The target is the ribonuclease P protein component from Nitrosomonas: MNFKCQLSGDLLQIYTKPNGLGYARLGLIVSKKFERHATRRNRIKRILRETFRRKRGGDKIKEMDWLIRLRRPMIKSESKGLVTEMQLLMLELSDVTINN

The starting antibody Fv, numbered sequentially along each chain: VH: QVQLPESGPRLVKPSETLSLTCSVSGESINARFTKWTWIRQHPGKGLEWIGNIYGPPIAYYSPSLKTRLTISIDTSKNQFYLRLNSATAADTAVYYCARGTRLSESSSMHLPFMDVWGQGTTVTVSS VL: DIVMTQSPLSLPVTPGEPASISCRSSQSLDIFGVPADLDWYLQKPGQSPQLLIYLGSNRFSGVPDRFSGSGSGTYFTLKISRVEAEDVGVYYCMQDYESPPTFGQGTKVEIK

Predicted complex (target, then binder):
Amino acid sequence: MNFKCQLSGDLLQIYTKPNGLGYARLGLIVSKKFERHATRRNRIKRILRETFRRKRGGDKIKEMDWLIRLRRPMIKSESKGLVTEMQLLMLELSDVTINN
Amino acid sequence: QVQLPESGPRLVKPSETLSLTCSVSGESINARFTKWTWIRQHPGKGLEWIGNIYGPPIAYYSPSLKTRLTISIDTSKNQFYLRLNSATAADTAVYYCARGTRLSESSSMHLPFMDVWGQGTTVTVSS
Amino acid sequence: DIVMTQSPLSLPVTPGEPASISCRSSQSLDIFGVPADLDWYLQKPGQSPQLLIYLGSNRFSGVPDRFSGSGSGTYFTLKISRVEAEDVGVYYCMQDYESPPTFGQGTKVEIK
């Protein structure tokens, strides 16, 4: 099933699609091209998962599949910006009404 | 309907700041999911993305230019701006502003990427 | 940065005949279940660029159906089924799959 909605930022692209499951699912893509070391890729993924979890605890996350992709290289000092951007993009996407 | 005229000095001296304004008419610069973009085209060459901005004011810059580049927005004037510090002859180009979308929906009539362009303004960096 | 390479760079055409322009990306633009973020623009002589095709194959509003886009992975094609005199200009592909967005070098279409 194709993703129906996407929203772009600087570091991230976020995609959503309905899933019919009654809960949200999270997929993450952090390419070897942007970070060659597996341990650093796992750190970025961990940051994104924690941000997703905290958003869920505050407001109900739409019950959809969420795919979040890093779209450029990121340096360690940008970790706070990554969290801020993800939170903004998820908030913006939560307000989208998908029309047929 | 939507128009994006560019304005600013056409001649800039080396080491000075290149400054341009894009005036948005026919819609609000605060339209949801819209991004406002600067593109340039060097003489006889192709197109180069410079950067964009959207609200809340969040700007993104070309890596090759970002140390010299500022893009900003003034919602009360319905305008967005390009400032490129320390201009050199390599910055001589036609500069375009463009409207784009940050949101793409496969089944909706949302705005596509860079669907409205300004007419372009030529900026020459020369002594 | 993703390098977009267009072919041919110059395309002389006879009105009424088909034309085909290719664009190759230095990396795959594919994500399973996600349309490729590949656009086509036309810059007519003395004019600003205008959008023709977005997300690989979607015609922008008002673009004649003689224009079509296709492709996936690293290879994308713009086709004009029957070239008209008004179709002359420089065609650019652009990716926004990864930052920064990058354009191909352009294909100049002209009447021979």

All structures here are computed, and each change's effect is inferred from a structure prediction model's interface score rather than measured.

Round 1 combines VH Phe33Asp with VL Tyr97Val. The CDR-H1 phenylalanine packs against target Leu7, Glu92 and Val96, while the CDR-L3 tyrosine rests on target Arg69 and hydrogen-bonds to it through its backbone. The variant is far inferior by the score and has no reliable pose. A carboxylate probably suits neither the greasy patch nor the nearby glutamate, though the valine may contribute.

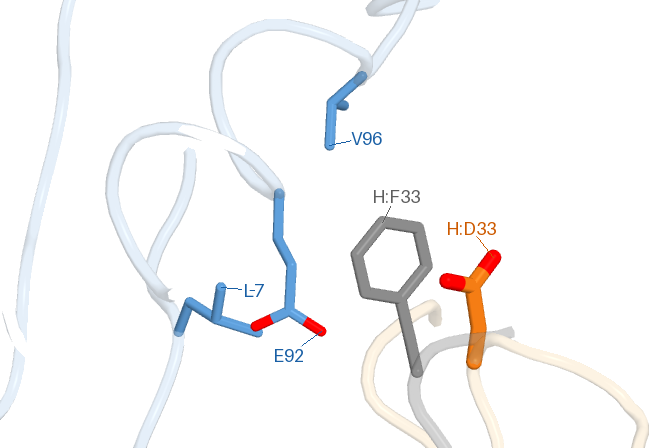
VH Phe33Asp laid onto the earlier pose by target Leu7, Glu92 and Val96, with the old side chain gray, the new orange and target residues blue. Dashes in these pictures mark polar contacts in a single prediction; only those that persist from model to model count as bonds in the text.

Round 2 tries VH Tyr60Arg/Arg102Pro. Tyr60 lies against target Gly9 and Asp10, bonding to the latter's backbone. In CDR-H3, Arg102 touches target Leu7, hydrogen-bonds to the Ser8 backbone and forms a salt bridge with Glu92. The result is inferior, with uncertain placement. Proline has neither a charge nor a backbone NH, which may account for part of the loss.

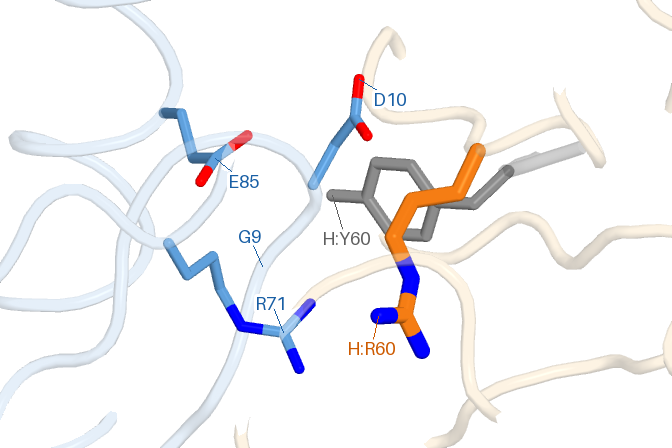
VH Tyr60Arg with target Gly9, Asp10, Arg71 and Glu85.

Round 3 pairs VH Ile58Trp, where isoleucine grazes target Leu88, with VL Tyr97Gln, on target Arg69. By the score this is inferior. The model cannot place it confidently, so added bulk and the lost ring both remain suspects.

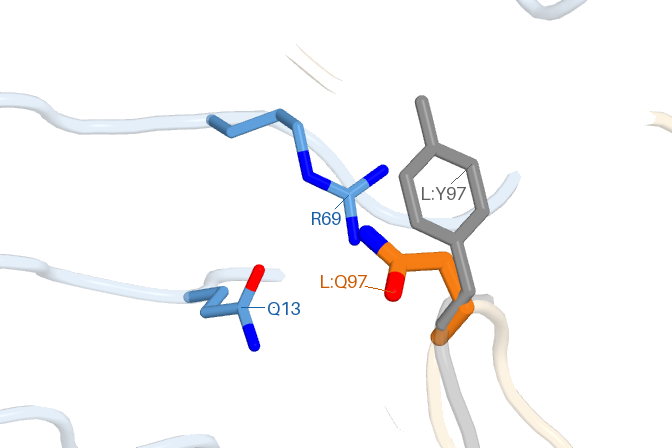
VL Tyr97Gln with target Gln13 and Arg69.

Round 4 makes VH Ser107Arg and VL Asp96Ile. The serine only brushes target Asn99, while the aspartate holds target Arg71 by a salt bridge and a backbone hydrogen bond. The pair proves far inferior, with no dependable pose. Removing the arginine's charge partner is a plausible cause.

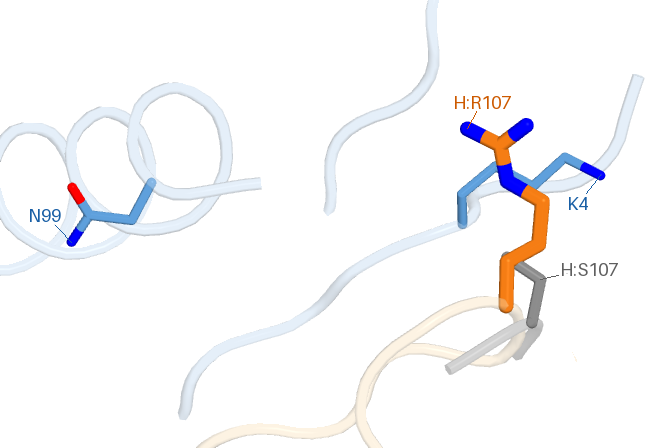
VH Ser107Arg with target Lys4 and Asn99.

Round 5 tests VL Gly33Tyr, at a CDR-L1 glycine that shares a backbone hydrogen bond with target Phe3. It is far inferior, and its pose is unresolved. The loop may need glycine's flexibility or lack room for a ring.

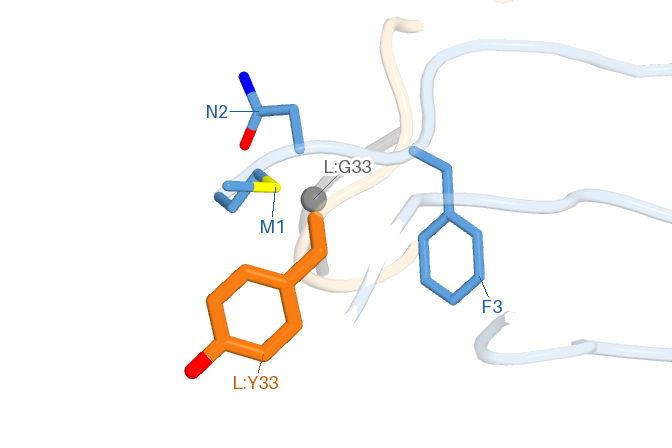
VL Gly33Tyr with target Met1, Asn2 and Phe3.

Round 6 joins VH Arg32Asn, at the edge of target Glu92 and Asp95, to VL Tyr97Thr, on target Arg69. The design comes out inferior and lacks a trustworthy pose. Losing a positive charge near two acids could matter, as could shrinking the surface against Arg69.

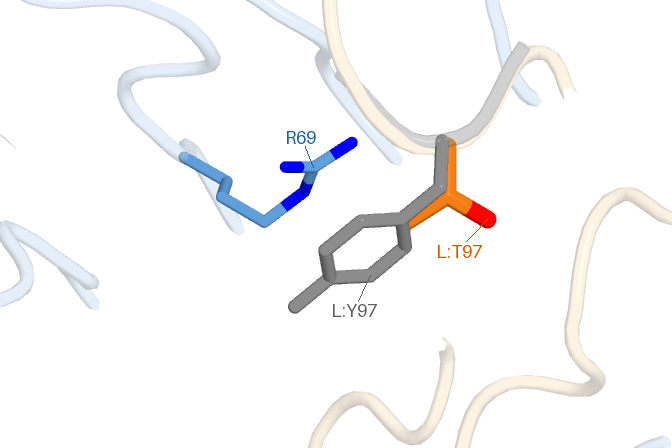
VL Tyr97Thr with target Arg69.

Round 7 introduces VH Met109Arg, at a CDR-H3 position with no consistent target contact. It is superior by the score and becomes the baseline. The arginine has no consistent partner either, so the contacts do not explain the gain.

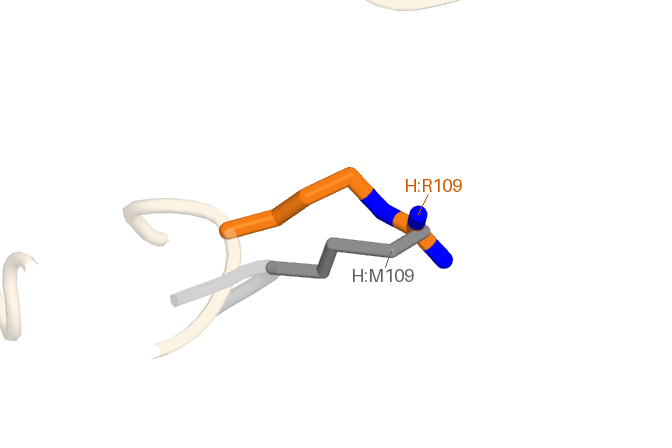
VH Met109Arg, with no target residue close enough to draw.

Round 8 makes VH Lys35Gln/Tyr60Phe. The lysine skims target Ser8, and the tyrosine packs on target Asp10. The variant is far inferior to the new baseline and cannot be placed reliably. The lysine's charge or the tyrosine's hydroxyl may be needed beside this polar stretch.

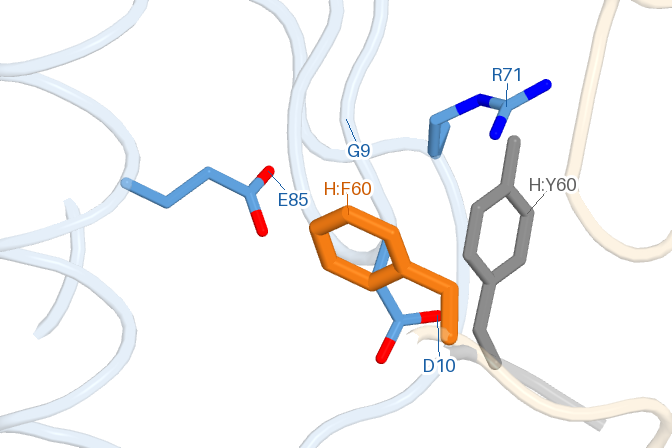
VH Tyr60Phe with target Gly9, Asp10, Arg71 and Glu85.

Round 9 combines VH Arg102Trp, at the contact with target Leu7, Ser8 and Glu92, and VL Tyr97Leu, on target Arg69. The score marks it far inferior, and no clear pose emerges. Tryptophan cannot replace the salt bridge, though the leucine's share is unknown.

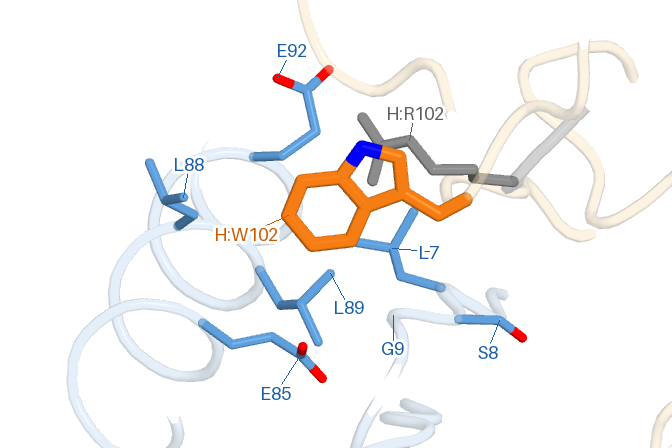
VH Arg102Trp with target Leu7, Ser8, Gly9, Glu85, Leu88, Leu89 and Glu92.

Round 10 tries VH Tyr54Asp/Arg102Gln. The CDR-H2 tyrosine covers target Gly9, and the arginine still pairs with target Glu92. This too is far inferior, with an uncertain pose. Adding an acid while removing a base probably works against a surface carrying Asp10, Glu85 and Glu92.

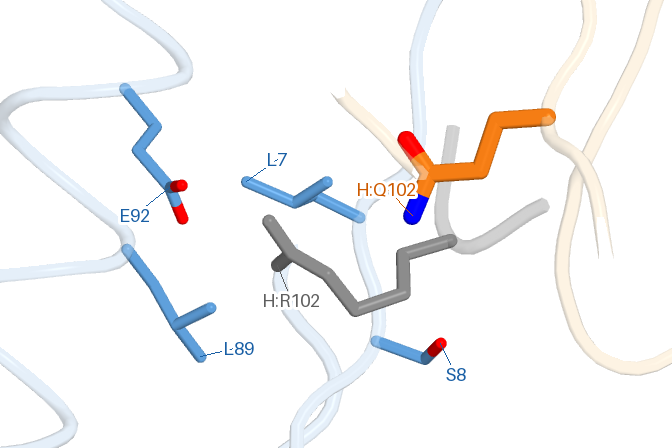
VH Arg102Gln laid onto the earlier pose by target Leu7, Ser8, Leu89 and Glu92.

Round 11 pairs VH Ser108Asn, where serine has no lasting contact, with VL Asp96Leu, at the salt bridge to target Arg71. The outcome is far inferior, without a settled pose. Both hydrophobic replacements of Asp96 accompany large losses, suggesting that the charge matters, although neither is tested alone.

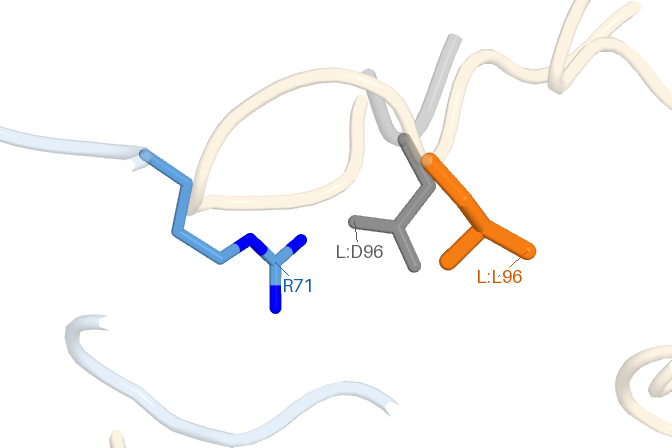
VL Asp96Leu with target Arg71.

Round 12 makes VH Tyr54Trp/Leu103Trp. The tyrosine sits on target Gly9, and the leucine on target Leu7 and Val96. By the score the pair is far superior, and both changes enter the baseline. The pose shifts: Trp54 reaches target Glu85, Leu88 and Leu89 as well as Gly9, while Trp103 keeps only Val96. VH Arg32 gains a salt bridge with target Glu92, VH Lys35 bonds to target Ser8, and VH Arg109 to the target Lys4 backbone. VH Arg102 leaves target Leu7 and Ser8. Wider coverage of the helix and the new polar contacts may explain the gain, but neither tryptophan can claim it alone.

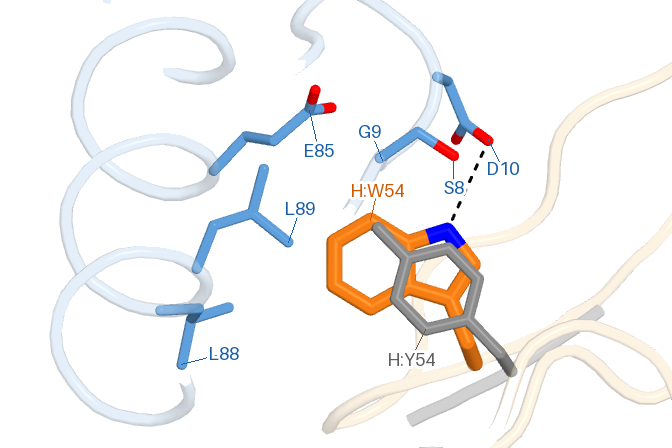
VH Tyr54Trp with target Ser8, Gly9, Asp10, Glu85, Leu88 and Leu89.

Round 13 tests VH Phe33Ala, where the ring now packs on target Leu7, Leu89 and Glu92. The change is far inferior. Alanine reaches only Glu92, and VL Glu98 stops packing on target Lys33. The ring probably matters because it fills the space between the two leucines.

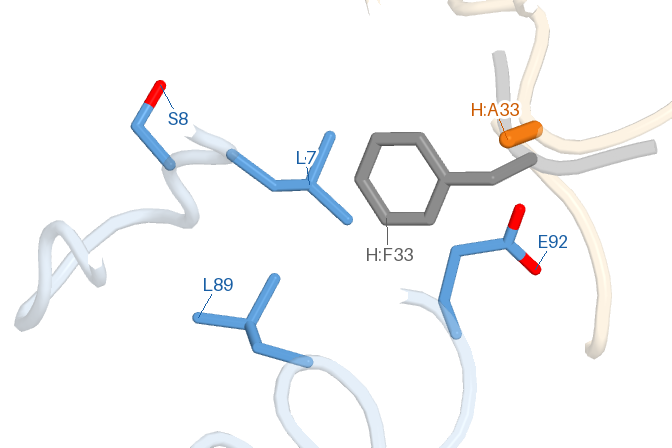
VH Phe33Ala with target Leu7, Ser8, Leu89 and Glu92.

Round 14 repeats VH Phe33Ala alongside VL Tyr97Leu, on target Arg69. The combination is inferior, though less severely. VH Ala33 again touches only target Glu92, while VL Leu97 preserves both the packing and the backbone bond to Arg69, so these do not require a ring. VH Trp54 loses target Leu88, and VL Ile31 loses target Tyr15. The contacts do not explain the milder drop.

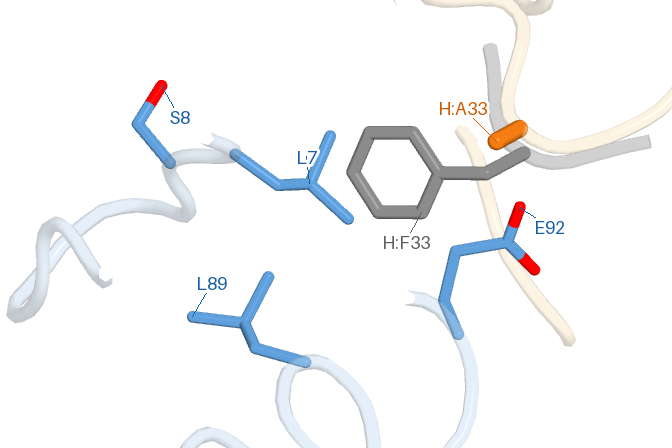
VH Phe33Ala in the double variant, with target Leu7, Ser8, Leu89 and Glu92.

Round 15 makes VL Ile31Phe/Tyr97Phe. The isoleucine contacts target Tyr15, Ile29 and Arg69, and the tyrosine contacts Arg69. The design is superior, and both changes are carried forward. Phe31 adds target Leu67, Phe97 retains the tyrosine's contacts, and VL Phe32 settles on target Ile29, while VL Gly33 gives up its bond to target Phe3. Fuller packing on these largely hydrophobic strands is a likely reason, though the two changes are not separated.

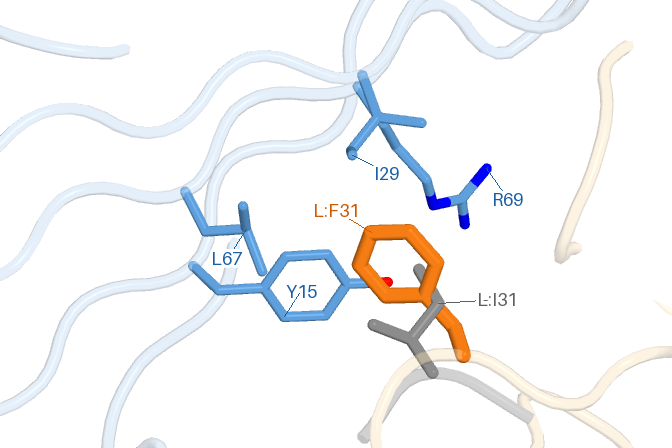
VL Ile31Phe with target Tyr15, Ile29, Leu67 and Arg69.

Round 16 combines VH His110Ile with VL Phe32Leu. The histidine packs on target Leu7 and Glu92 and hydrogen-bonds to the latter, while the phenylalanine covers target Ile29. This variant scores as far inferior. Ile110 touches target Gln6 instead, and Leu32 merely grazes target Leu67. A few contacts form elsewhere, but the VH Arg32 salt bridge goes, as does VH Phe33's packing on target Leu89. Weaker polar pairing with Glu92 and thinner hydrophobic packing may both contribute.

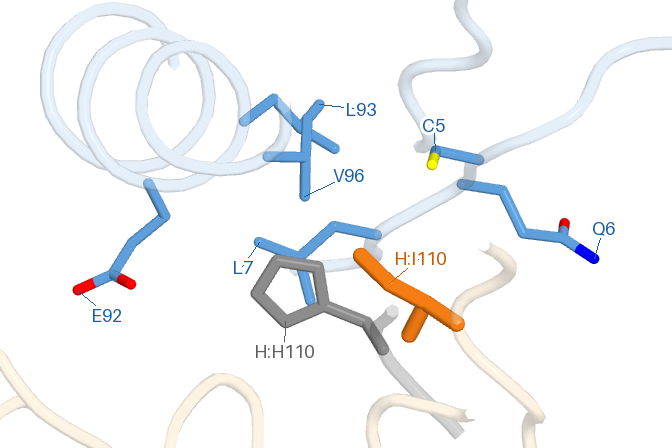
VH His110Ile with target Cys5, Gln6, Leu7, Glu92, Leu93 and Val96.

Round 17 tries VH Trp54Tyr/Ile58Leu. The tryptophan spans target Gly9, Glu85, Leu88 and Leu89 and hydrogen-bonds to Asp10, while the isoleucine lightly touches Asp10 and Leu88. The score is about level, and the baseline stays. Tyr54 keeps Gly9 and Leu88 and bonds to the Asp10 backbone, and Leu58 meets target Thr84. New hydrogen bonds, including VH Tyr60 to target Glu85, may offset lost ones such as VH His110 to target Glu92. Tryptophan at VH 54 therefore looks dispensable in this setting.

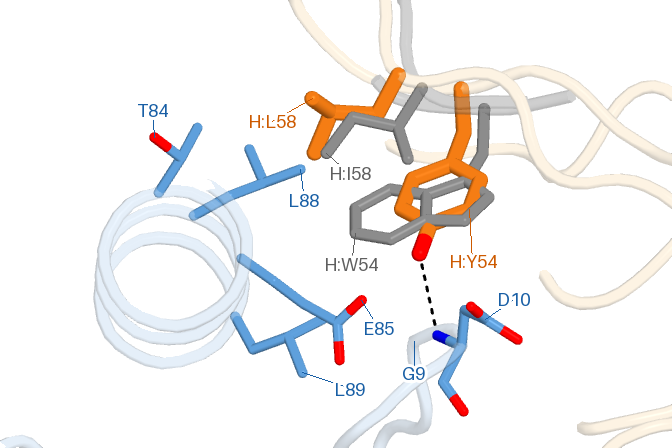
VH Trp54Tyr/Ile58Leu with target Gly9, Asp10, Thr84, Glu85, Leu88 and Leu89.

Round 18 tests VH Pro112Asn, at a CDR-H3 proline with no stable target contact. It is far inferior by the score. The asparagine bonds to target Ser8, and other hydrogen bonds appear, but VH Lys35 loses its hold on target Gly9. Proline may shape the loop in a way that extra bonds cannot make up for.

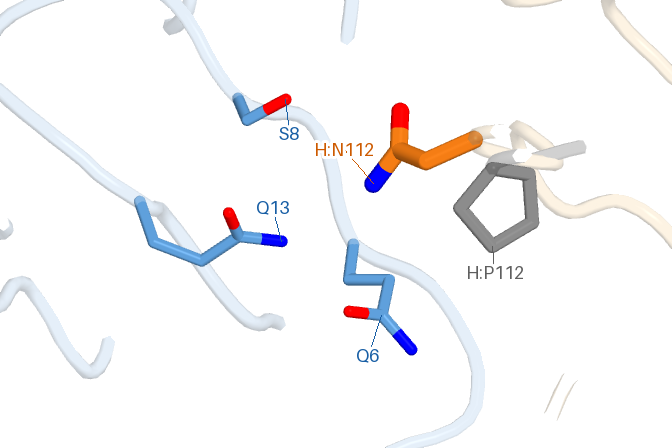
VH Pro112Asn with target Gln6, Ser8 and Gln13.

The best design comes from round 15 and carries VH Tyr54Trp/Leu103Trp/Met109Arg and VL Ile31Phe/Tyr97Phe. It is far superior to the start by the score, with a confidently predicted interface: VH: QVQLPESGPRLVKPSETLSLTCSVSGESINARFTKWTWIRQHPGKGLEWIGNIWGPPIAYYSPSLKTRLTISIDTSKNQFYLRLNSATAADTAVYYCARGTRWSESSSRHLPFMDVWGQGTTVTVSS VL: DIVMTQSPLSLPVTPGEPASISCRSSQSLDFFGVPADLDWYLQKPGQSPQLLIYLGSNRFSGVPDRFSGSGSGTYFTLKISRVEAEDVGVYYCMQDFESPPTFGQGTKVEIK

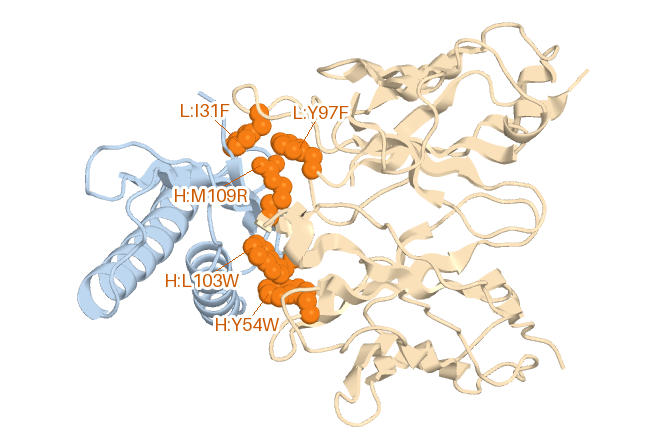
The final complex, with the target pale blue, the binder pale orange and side chains that differ from the start as orange spheres.

The predictions favor aromatic cover over two hydrophobic patches. On target Leu7, Leu88, Leu89 and Val96, this means phenylalanine at VH 33, tryptophan or tyrosine at VH 54, and tryptophan at VH 103, which is only tested in a pair. On target Tyr15, Ile29, Leu67 and Arg69, it means phenylalanines at VL 31, 32 and 97, with the tyrosine hydroxyl at 97 apparently unnecessary.

Around these patches, the modelled interface calls for matched polar partners. VH Arg32 and His110 meet target Glu92, while VH Lys35, Asn52 and Tyr60 line target Ser8 to Asp10. VL Asp96 and Glu98 pair with target Arg71 and Lys33, and the backbone of VL 96, 97 and 99 bonds to target Arg69 and Arg71.

The predictions also favor arginine at VH 109, for reasons the contacts leave open. They argue against shrinking VH Phe33, putting a bulky residue at VL Gly33 or giving up VH Pro112. On the weaker evidence of paired changes, they also discourage acids at VH 33 or 54, hydrophobic residues at VL 96, and replacing VH Arg102, whose direct contacts fade after the pose shifts.